The target is the small subunit of bacterial acetolactate synthase, the regulatory part of an enzyme in branched-chain amino acid synthesis. The binder is a nanobody, and its site spans a helix, a neighbouring strand and the charged tail near the target's C-terminus.

Target sequence: MNETNKSVYDTPTNVSETRRHILTILVDNEPGVLARVIGMFSGRGYNIDSLNVAEVSNQHLSRITIVTQGTNEVLERIQTQLMNIVPVHSVTNLQTEGSAVEAEVALVYMDIDERNRKNAYQICDFYRARRIENEHNSIIFEIAGTSQRIDSFIKDISNITQIEIVRSGPVAISSMKKDKEE

Starting nanobody: DVQLVESGGGLVQPGGSLRLSCAASGFTFSDYGMGWFRQAPGKEREFIGAIGPSGSDTYYAISERGRFTISRDNSKNTLYLQMNSLRPEDTAVYYCAAPLLAGTLPKKEYGYAYWGQGTLVTVSS

Backbone model:
């Protein structure tokens, strides 16, 4: 019966709580940079819940977006460890900022028939998802939004029938700071 | 408005030590990573290092490792640069800097949006 005692002694404050974090990493667009970033995570046992990479408007740079779990202290460590990767220009932890905009895209495939069509279209309309027609009594829904909004859409749609899901994982950007001395 | 004010510069002999301070106001200091830069006469601004929001983790440019230490006191909204074993080539104006957004640690000058006016450090006998 030592399980509870370990938890108490391993977590001295609320600052040590594990939370969802989104890291964005601005890097040179070079071969092997993504592998080095991923290797830092796997070599130290950090989980990656999702990852995406795309060039930014400067074609010499790419942005990597990683969703991970950790304490605030672990994420600061991850940030500085990533800074040791030479092609890295900056690392941003969006969970330390008061506002952030997330966006993700998901595609959801389902069989559609007379019994489920009305309910499926009502859910689609409620979430403002887009219908992509597929011949032969099937449909693909496209939804863009926060991961939470996509999760809610998927939950509601999956209650109707079996579905197939493909999702991108979020991209994210920080907003301007609004907290000023006034 | 964001303000960063460096202090503690001056004349010091080679081999000496100096501690620079950067007083920050106009933002929630403890949410921001911070950086130190320097600019010698006739040269481009050079990155020294950066420190995370809590102060527990730092990154240093490789040329400055071992002699310079970055720290912060979030209760005083103050960033520090401890410089030891100073050399004449360390003569420069030293700047503290903050990124535009919380949670960001840039390694490049263009990633920093707010700058102090600088404090001059002169190392000579």
């Amino acid at each position: 019966m030592n399980e509870t005692n370990k938890s108490v002694y391993d977590t001295p404050t609320n600052v040590s709580e594990t939370r969802r974090h989104i890291l964005t990493i601005l890097v040179d667009n070079e071969p092997g940079v993504l592998a080095r970033v991923i290797g830092m995570f796997s070599g130290r046992g950090y989980n990656i819940d999702s990852l995406n990479v795309a060039e930014v408007s400067n074609q010499h740079l790419s942005r990597i977006t990683i969703v991970t779990q950790g304490t605030n202290e672990v994420l600061e460590r991850i940030q500085t460890q990533l800074m040791n990767i030479v092609p890295v220009h900056s690392v941003t932890n969006l969970q330390t900022e008061g506002s952030a905009v997330e966006a993700e895209v998901a595609l959801v495939y389902m069989d559609i028939d007379e019994r489920n069509r009305k309910n499926a279209y009502q859910i689609c309309d409620f979430y403002r998802a887009r219908r992509i027609e597929n011949e032969h009594n099937s449909i693909i829904f496209e939804i863009a939004g926060t991961s939470q909004r996509i999760d809610s859409f998927i939950k509601d749609i999956s209650n109707i029938t079996q579905i197939e899901i493909v999702r991108s994982g979020p991209v994210a950007i920080s907003s301007m700071k609004k907290d000023k001395e006034e | 408005d964001v303000q960063l004010v460096e202090s503690g510069g001056g004349l010091v002999q080679p081999g000496g030590s100096l501690r620079l301070s950067c007083a920050a106001s106009g933002f929630t200091f403890s949410d921001y990573g911070m950086g130190w830069f320097r600019q010698a006469p006739g040269k481009e601004r050079e990155f020294i290092g950066a420190i995370g929001p809590s102060g527990s983790d730092t990154y240093y440019a490789i040329s400055e490792r071992g002699r310079f230490t970055i720290s912060r006191d979030n209760s005083k909204n103050t960033l520090y640069l401890q410089m030891n074993s100073l050399r004449p080539e360390d003569t420069a104006v030293y700047y503290c800097a903050a990124p535009l957004l919380a949670g960001t640690l840039p390694k490049k000058e263009y990633g920093y949006a707010y700058w102090g006016q600088g404090t001059l450090v002169t190392v000579s006998s």

All structures and outcomes here are computed predictions, untested by experiment. Swaps are always made in the binder, and each trial builds on, and is compared with, the best design so far.

## Trial 1: position 106

The swap is proline 106 to alanine in CDR3, where the proline only grazes target Met83, His89 and Ser90. It is predicted to be beneficial and is carried forward. Alanine settles against Ser90, perhaps because removing the ring lets the loop fit the strand more closely.

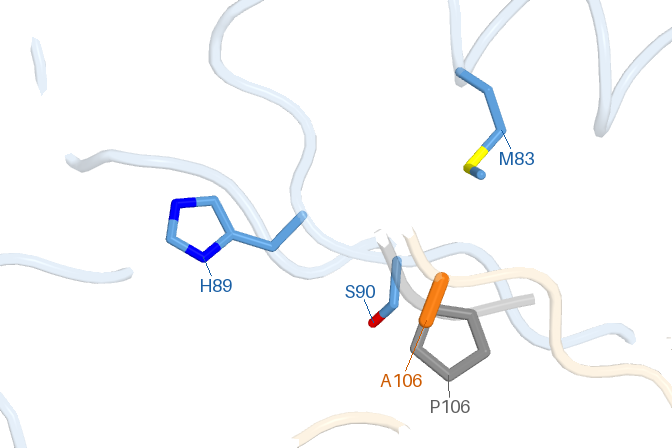
Proline 106 (old, gray) to alanine (new, orange), with target Met83, His89 and Ser90 in blue. Each close-up shows one of several predicted models, with close polar atoms joined by dashes; the text counts only contacts that most of the models share.

## Trial 2: positions 57, 107 and 108

This trial changes aspartate 57 to tryptophan and lysines 107 and 108 to tyrosine. In CDR2, Asp57 rests on target Arg77 and Thr80, near the like-charged Glu76. In CDR3, Lys107 hydrogen-bonds to the target backbone at Met83, Ile85 and Val88, while Lys108 touches His89.

Binding is predicted to weaken sharply, and the swaps are dropped. The nanobody can no longer be placed reliably. Losing the Lys107 bonds is a plausible cause, though no swap is isolated.

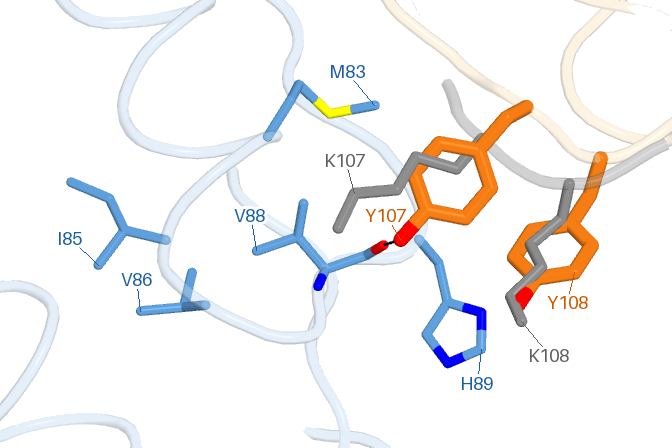
Lysines 107 and 108 to tyrosine, near target Met83, Val88 and His89.

## Trial 3: positions 57 and 103

Aspartate 57, beside target Glu76, goes to tyrosine, and glycine 103 to asparagine. The glycine's backbone, in CDR3, hydrogen-bonds to target Gln79 and Asn93.

The modelled interface improves, and both swaps stay. Tyr57 lies across Glu76, Arg77 and Thr80 and hydrogen-bonds to Arg77. Asn103 keeps the backbone bonds and adds packing against Asn93. Either gain in contact could explain the result.

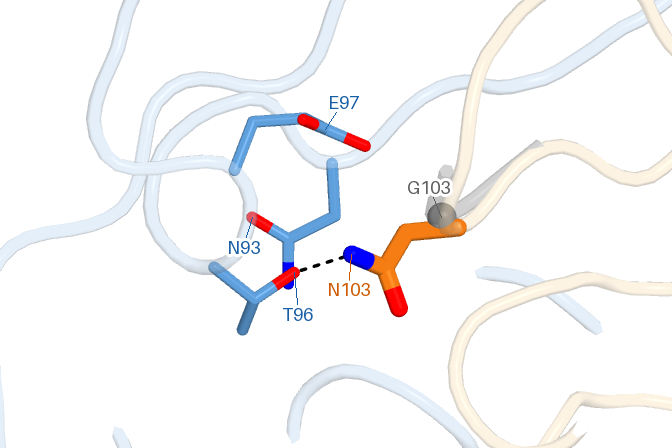
Glycine 103 to asparagine, near target Asn93, Thr96 and Glu97.

## Trial 4: positions 101 and 104

In CDR3, leucine 101 goes to valine and threonine 104 to tyrosine. The leucine touches target Ser174 and Met176, and the threonine hydrogen-bonds to target Thr92. The pair is expected to reduce affinity greatly and is discarded. No dependable binding arrangement emerges. Valine may be too short, or tyrosine too bulky beside the strand.

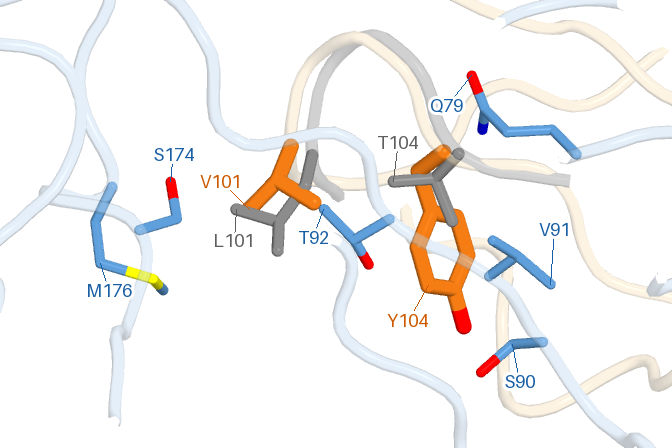
Leucine 101 to valine and threonine 104 to tyrosine, near target Thr92, Ser174 and Met176.

## Trial 5: positions 53 and 106

Proline 53, brushing target Glu76 from CDR2, goes to histidine, and alanine 106, against target Ser90, to tyrosine. This is predicted to be strongly deleterious, so neither is kept. The complex is too uncertain to read contacts from, but a large ring at either position might crowd the interface.

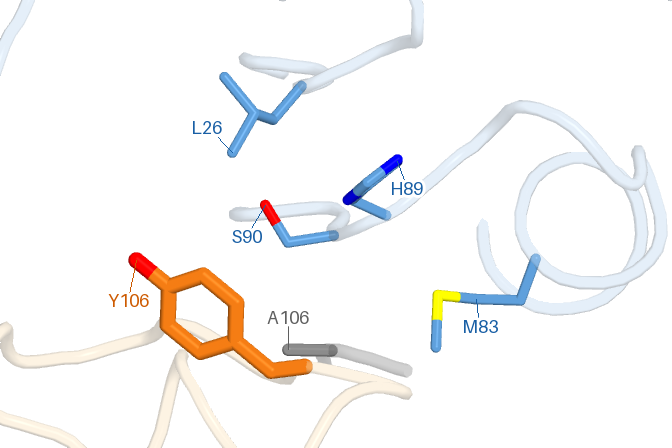
Alanine 106 to tyrosine, near target Met83, His89 and Ser90.

## Trial 6: positions 52, 54 and 57

The CDR2 swaps are glycine 52 to histidine, serine 54 to asparagine and tyrosine 57 to histidine. Gly52 skims target Glu76, Ser54 bonds to it through both backbone and side chain, and Tyr57 covers Glu76, Arg77 and Thr80.

The set is predicted to impair binding and is dropped. All the new residues contact Glu76, but Asn54 lacks the backbone bond and His57 loses Arg77 and Thr80. These losses may outweigh gains such as a salt bridge from binder Asp31 to target Lys177.

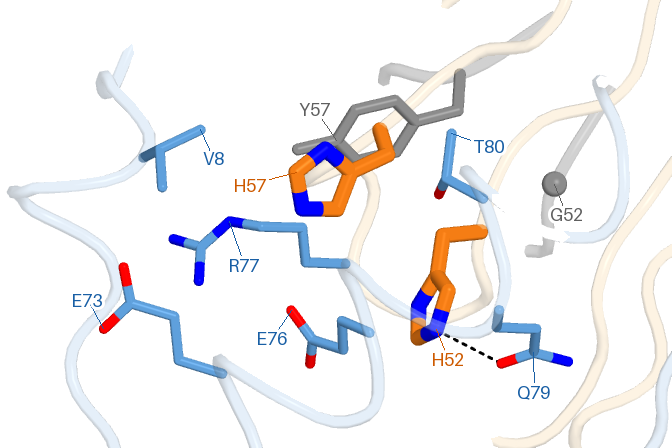
Glycine 52 and tyrosine 57 to histidine, near target Glu76, Arg77 and Thr80.

## Trial 7: position 54

Serine 54 goes to glycine, removing the hydroxyl that bonds to target Glu76. The modelled interface deteriorates badly, so serine stays. Glycine makes no lasting contact, and several CDR3 contacts slip, including binder Leu105 on target Gln79. The serine probably helps position the whole nanobody.

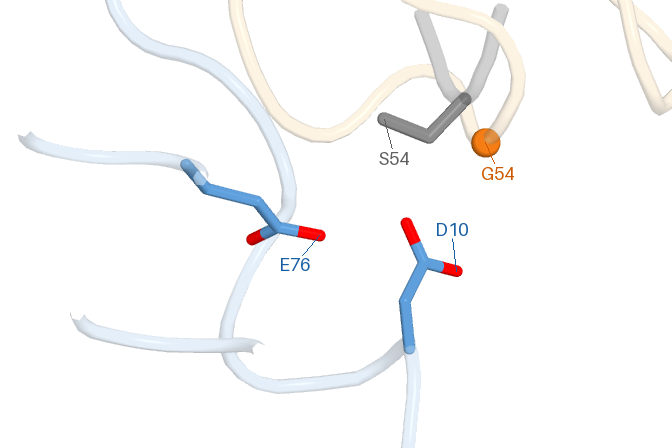
Serine 54 to glycine, near target Asp10 and Glu76.

## Trial 8: position 58

Threonine 58, a CDR2 residue that scarcely reaches target Thr80, goes to leucine. The swap is predicted to weaken binding greatly and is rejected. Leucine is equally peripheral, so local contacts do not explain this. Binder Leu105, Ala106 and Lys107 each lose some packing, suggesting an indirect effect.

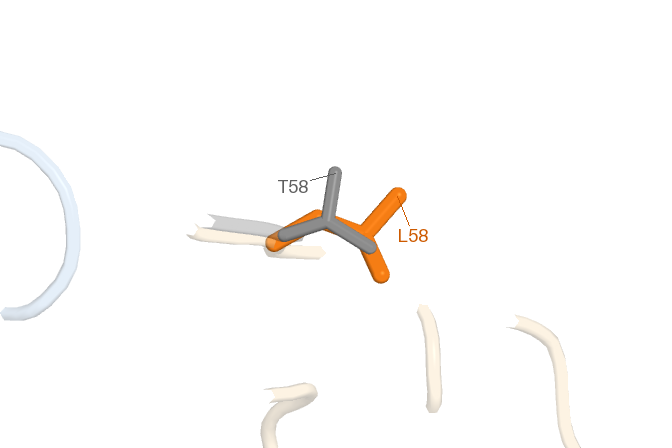
Threonine 58 to leucine, with no target residue close enough to draw.

## Trial 9: positions 57, 103 and 107

Tyrosine 57 goes to aspartate, asparagine 103 to leucine and lysine 107 to proline. The old residues contact the target helix, Asn93 and the backbone between Met83 and His89, respectively.

Together they are expected to reduce affinity severely, and none is retained. Leu103 keeps its backbone bonds and reaches target Gln95, but Asp57 again sits near Glu76. Proline, lacking both an amino side chain and a backbone NH, loses all the lysine's hydrogen bonds, a likely contributor.

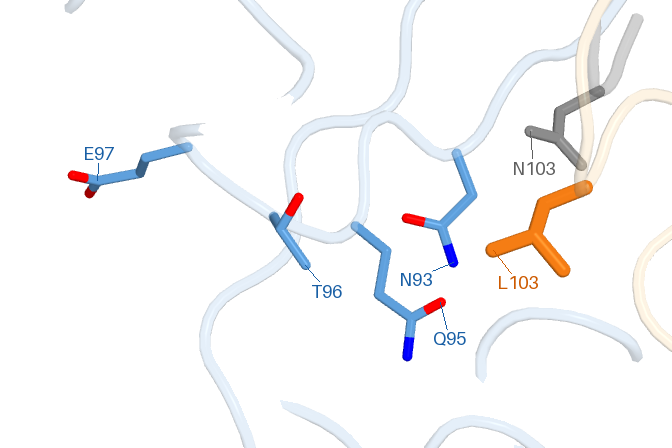
Asparagine 103 to leucine, near target Asn93 and Gln95.

## Trial 10: positions 26 and 55

Glycine 26 in CDR1 goes to glutamine, and glycine 55 in CDR2 to arginine. The former grazes target Asp179 and Glu181, the latter Glu76. The pair is predicted to be deleterious and is set aside. Neither side chain finds a stable partner, and binder Ser54 loses a bond to Glu76. Glycine's flexibility may help shape these loops.

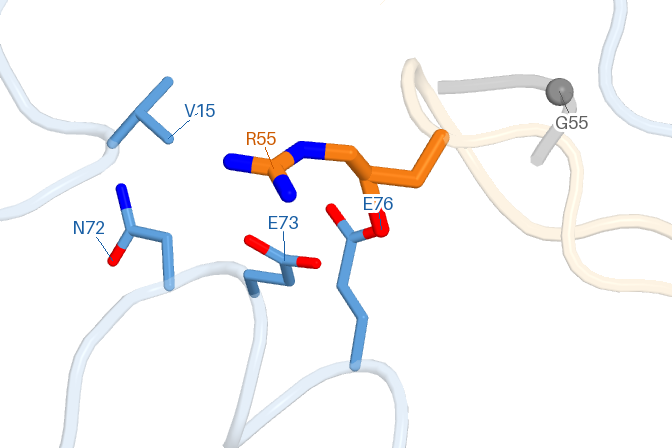
Glycine 55 to arginine, with the old binder overlaid on the new pose, near target Glu73 and Glu76.

## Trial 11: position 57

Tyrosine 57, lying over target Glu76, Arg77 and Thr80, goes to glutamate. The swap is predicted to be neutral, and tyrosine remains. Glutamate touches Glu76 and forms a salt bridge with Arg77, which may offset losing Thr80. Negative charge therefore seems tolerable here, given enough reach.

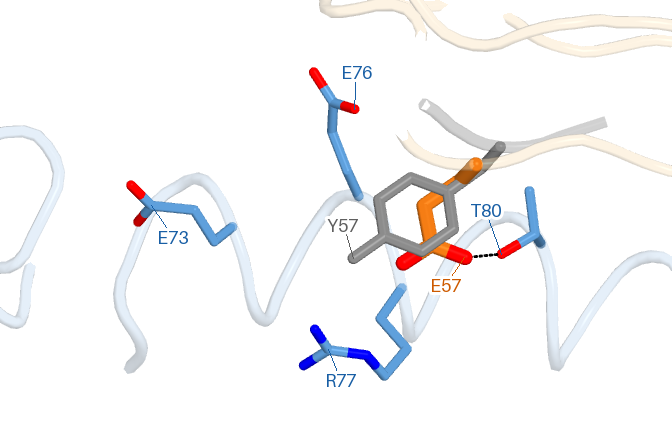
Tyrosine 57 to glutamate, near target Glu76, Arg77 and Thr80.

## Trial 12: position 102

Alanine 102 in CDR3, in light contact with target Thr92 and Asn93, goes to proline. This is predicted to strengthen binding and is adopted. Proline also merely skims the target, and binder Leu100 loses target Met176, so contacts do not explain the gain. The ring may hold the loop in a suitable shape.

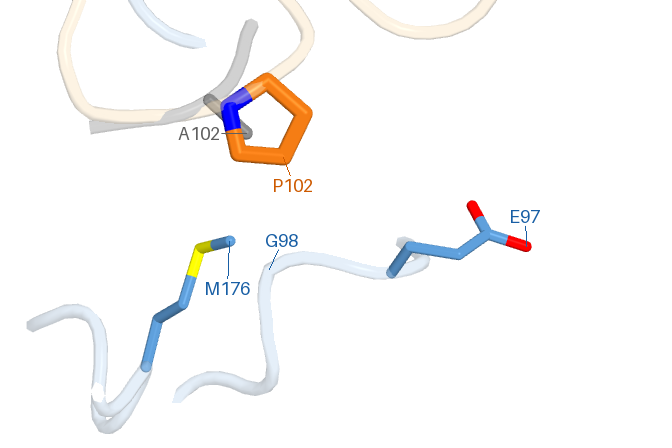
Alanine 102 to proline, near target Glu97, Gly98 and Met176.

## Trial 13: positions 53, 106 and 108

The swaps are proline 53 to serine, alanine 106 to proline and lysine 108 to tyrosine. The old residues rest on target Glu76, Ser90 and His89, respectively.

The modelled interface deteriorates markedly, and all are discarded. Tyr108 still meets His89, but Ser53 and Pro106 make only glancing contacts, and binder Leu105 leaves target Gln79. Looser packing in both loops may be responsible.

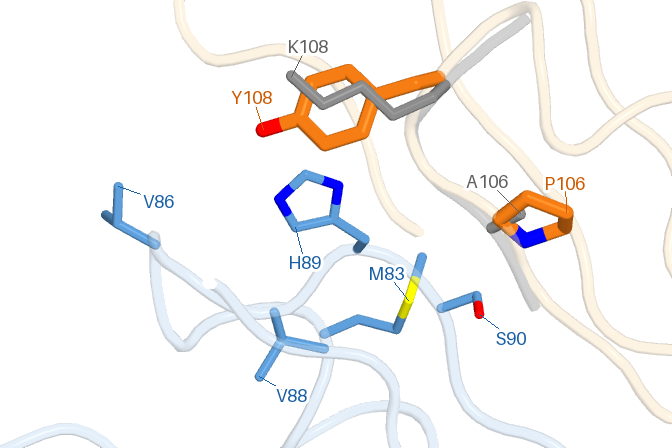
Alanine 106 to proline and lysine 108 to tyrosine, near target Met83, His89 and Ser90.

## Trial 14: positions 56, 101 and 114

Serine 56 and leucine 101 go to lysine, and tyrosine 114 to leucine. Ser56 in CDR2 has no regular partner. In CDR3, Leu101 touches target Ser174 and Met176, and Tyr114 brushes target Lys178.

The combination is expected to enhance affinity and becomes the best design so far. Lys56 forms a salt bridge with target Glu73, Lys101 forms one with target Asp179 while keeping Ser174, and Leu114 has no lasting contact. Charge pairing probably helps, though the swaps cannot be credited separately.

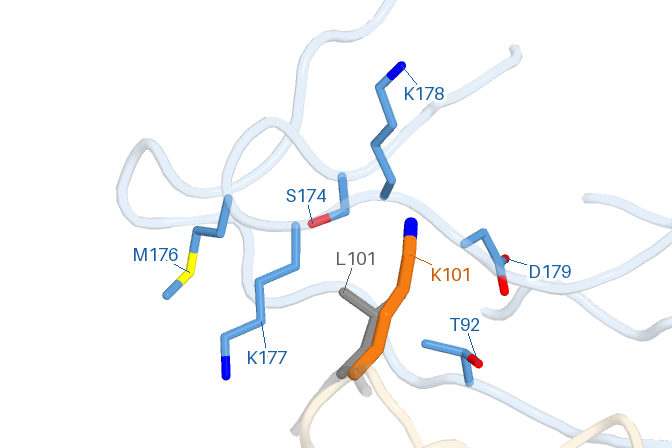
Leucine 101 to lysine, near target Ser174, Met176 and Asp179.

## Trial 15: positions 57, 104 and 110

Tyrosine 57, threonine 104 and tyrosine 110 all go to aspartate. Tyr57 now hydrogen-bonds to target Glu73, Thr104 bonds to Thr92, and Tyr110 in CDR3 lies against target Leu26, His89 and Glu181.

These swaps are predicted to impair binding severely and are dropped. Asp104 keeps its bond, and Asp57 pairs with target Arg77 but sits near Glu76. Asp110 disengages, and binder Lys101 loses its salt bridge. Lost aromatic packing and charge repulsion may both contribute.

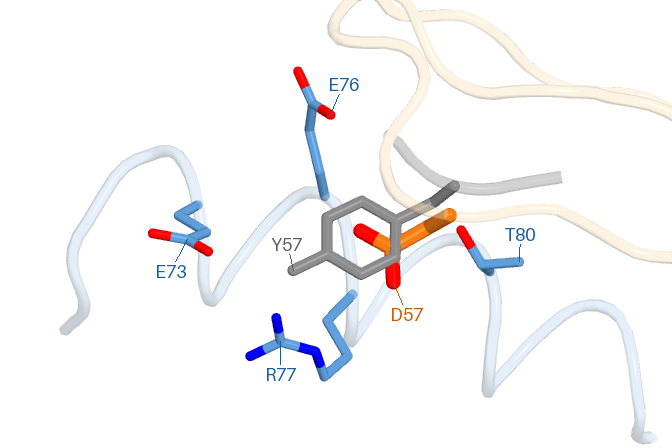
Tyrosine 57 to aspartate, near target Glu73, Glu76, Arg77 and Thr80.

## What the target wants

The overall best design comes from trial 14 and is predicted to bind far better than the start. It carries Lys56, Tyr57, Lys101, Pro102, Asn103, Ala106 and Leu114.

Final nanobody: DVQLVESGGGLVQPGGSLRLSCAASGFTFSDYGMGWFRQAPGKEREFIGAIGPSGKYTYYAISERGRFTISRDNSKNTLYLQMNSLRPEDTAVYYCAAPLKPNTLAKKEYGYALWGQGTLVTVSS

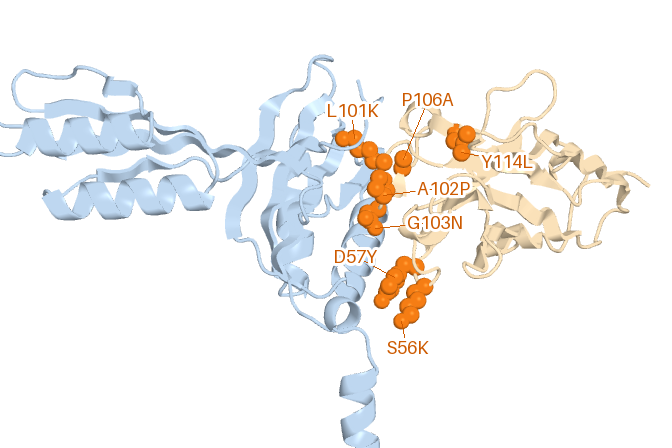
The final complex, with the target pale blue, the binder pale orange and side chains that differ from the start as orange spheres.

Along the target helix, the predictions favor a CDR2 with serine at 54 to hydrogen-bond Glu76, and a side chain at 57 long enough to engage both Glu76 and Arg77, such as tyrosine or glutamate. Lysines at binder positions 56 and 101 complement target Glu73 and Asp179, although they are only tested together.

Along the strand, they favor a CDR3 whose backbone at 103, 105 and 107 pairs with target Asn93, Val91 and His89. Binder Lys107 also donates hydrogen bonds to the backbone where the helix ends, Thr104 bonds to Thr92, and aromatic Tyr110 covers Leu26 and His89. Proline suits binder position 102, whereas alanine is preferred at 106.

In the binder, the predictions argue directly against glycine at 54 and leucine at 58. Combined swaps also suggest avoiding aspartate at 57, bulky rings at 104 or 106, and replacement of Lys107 or Tyr110.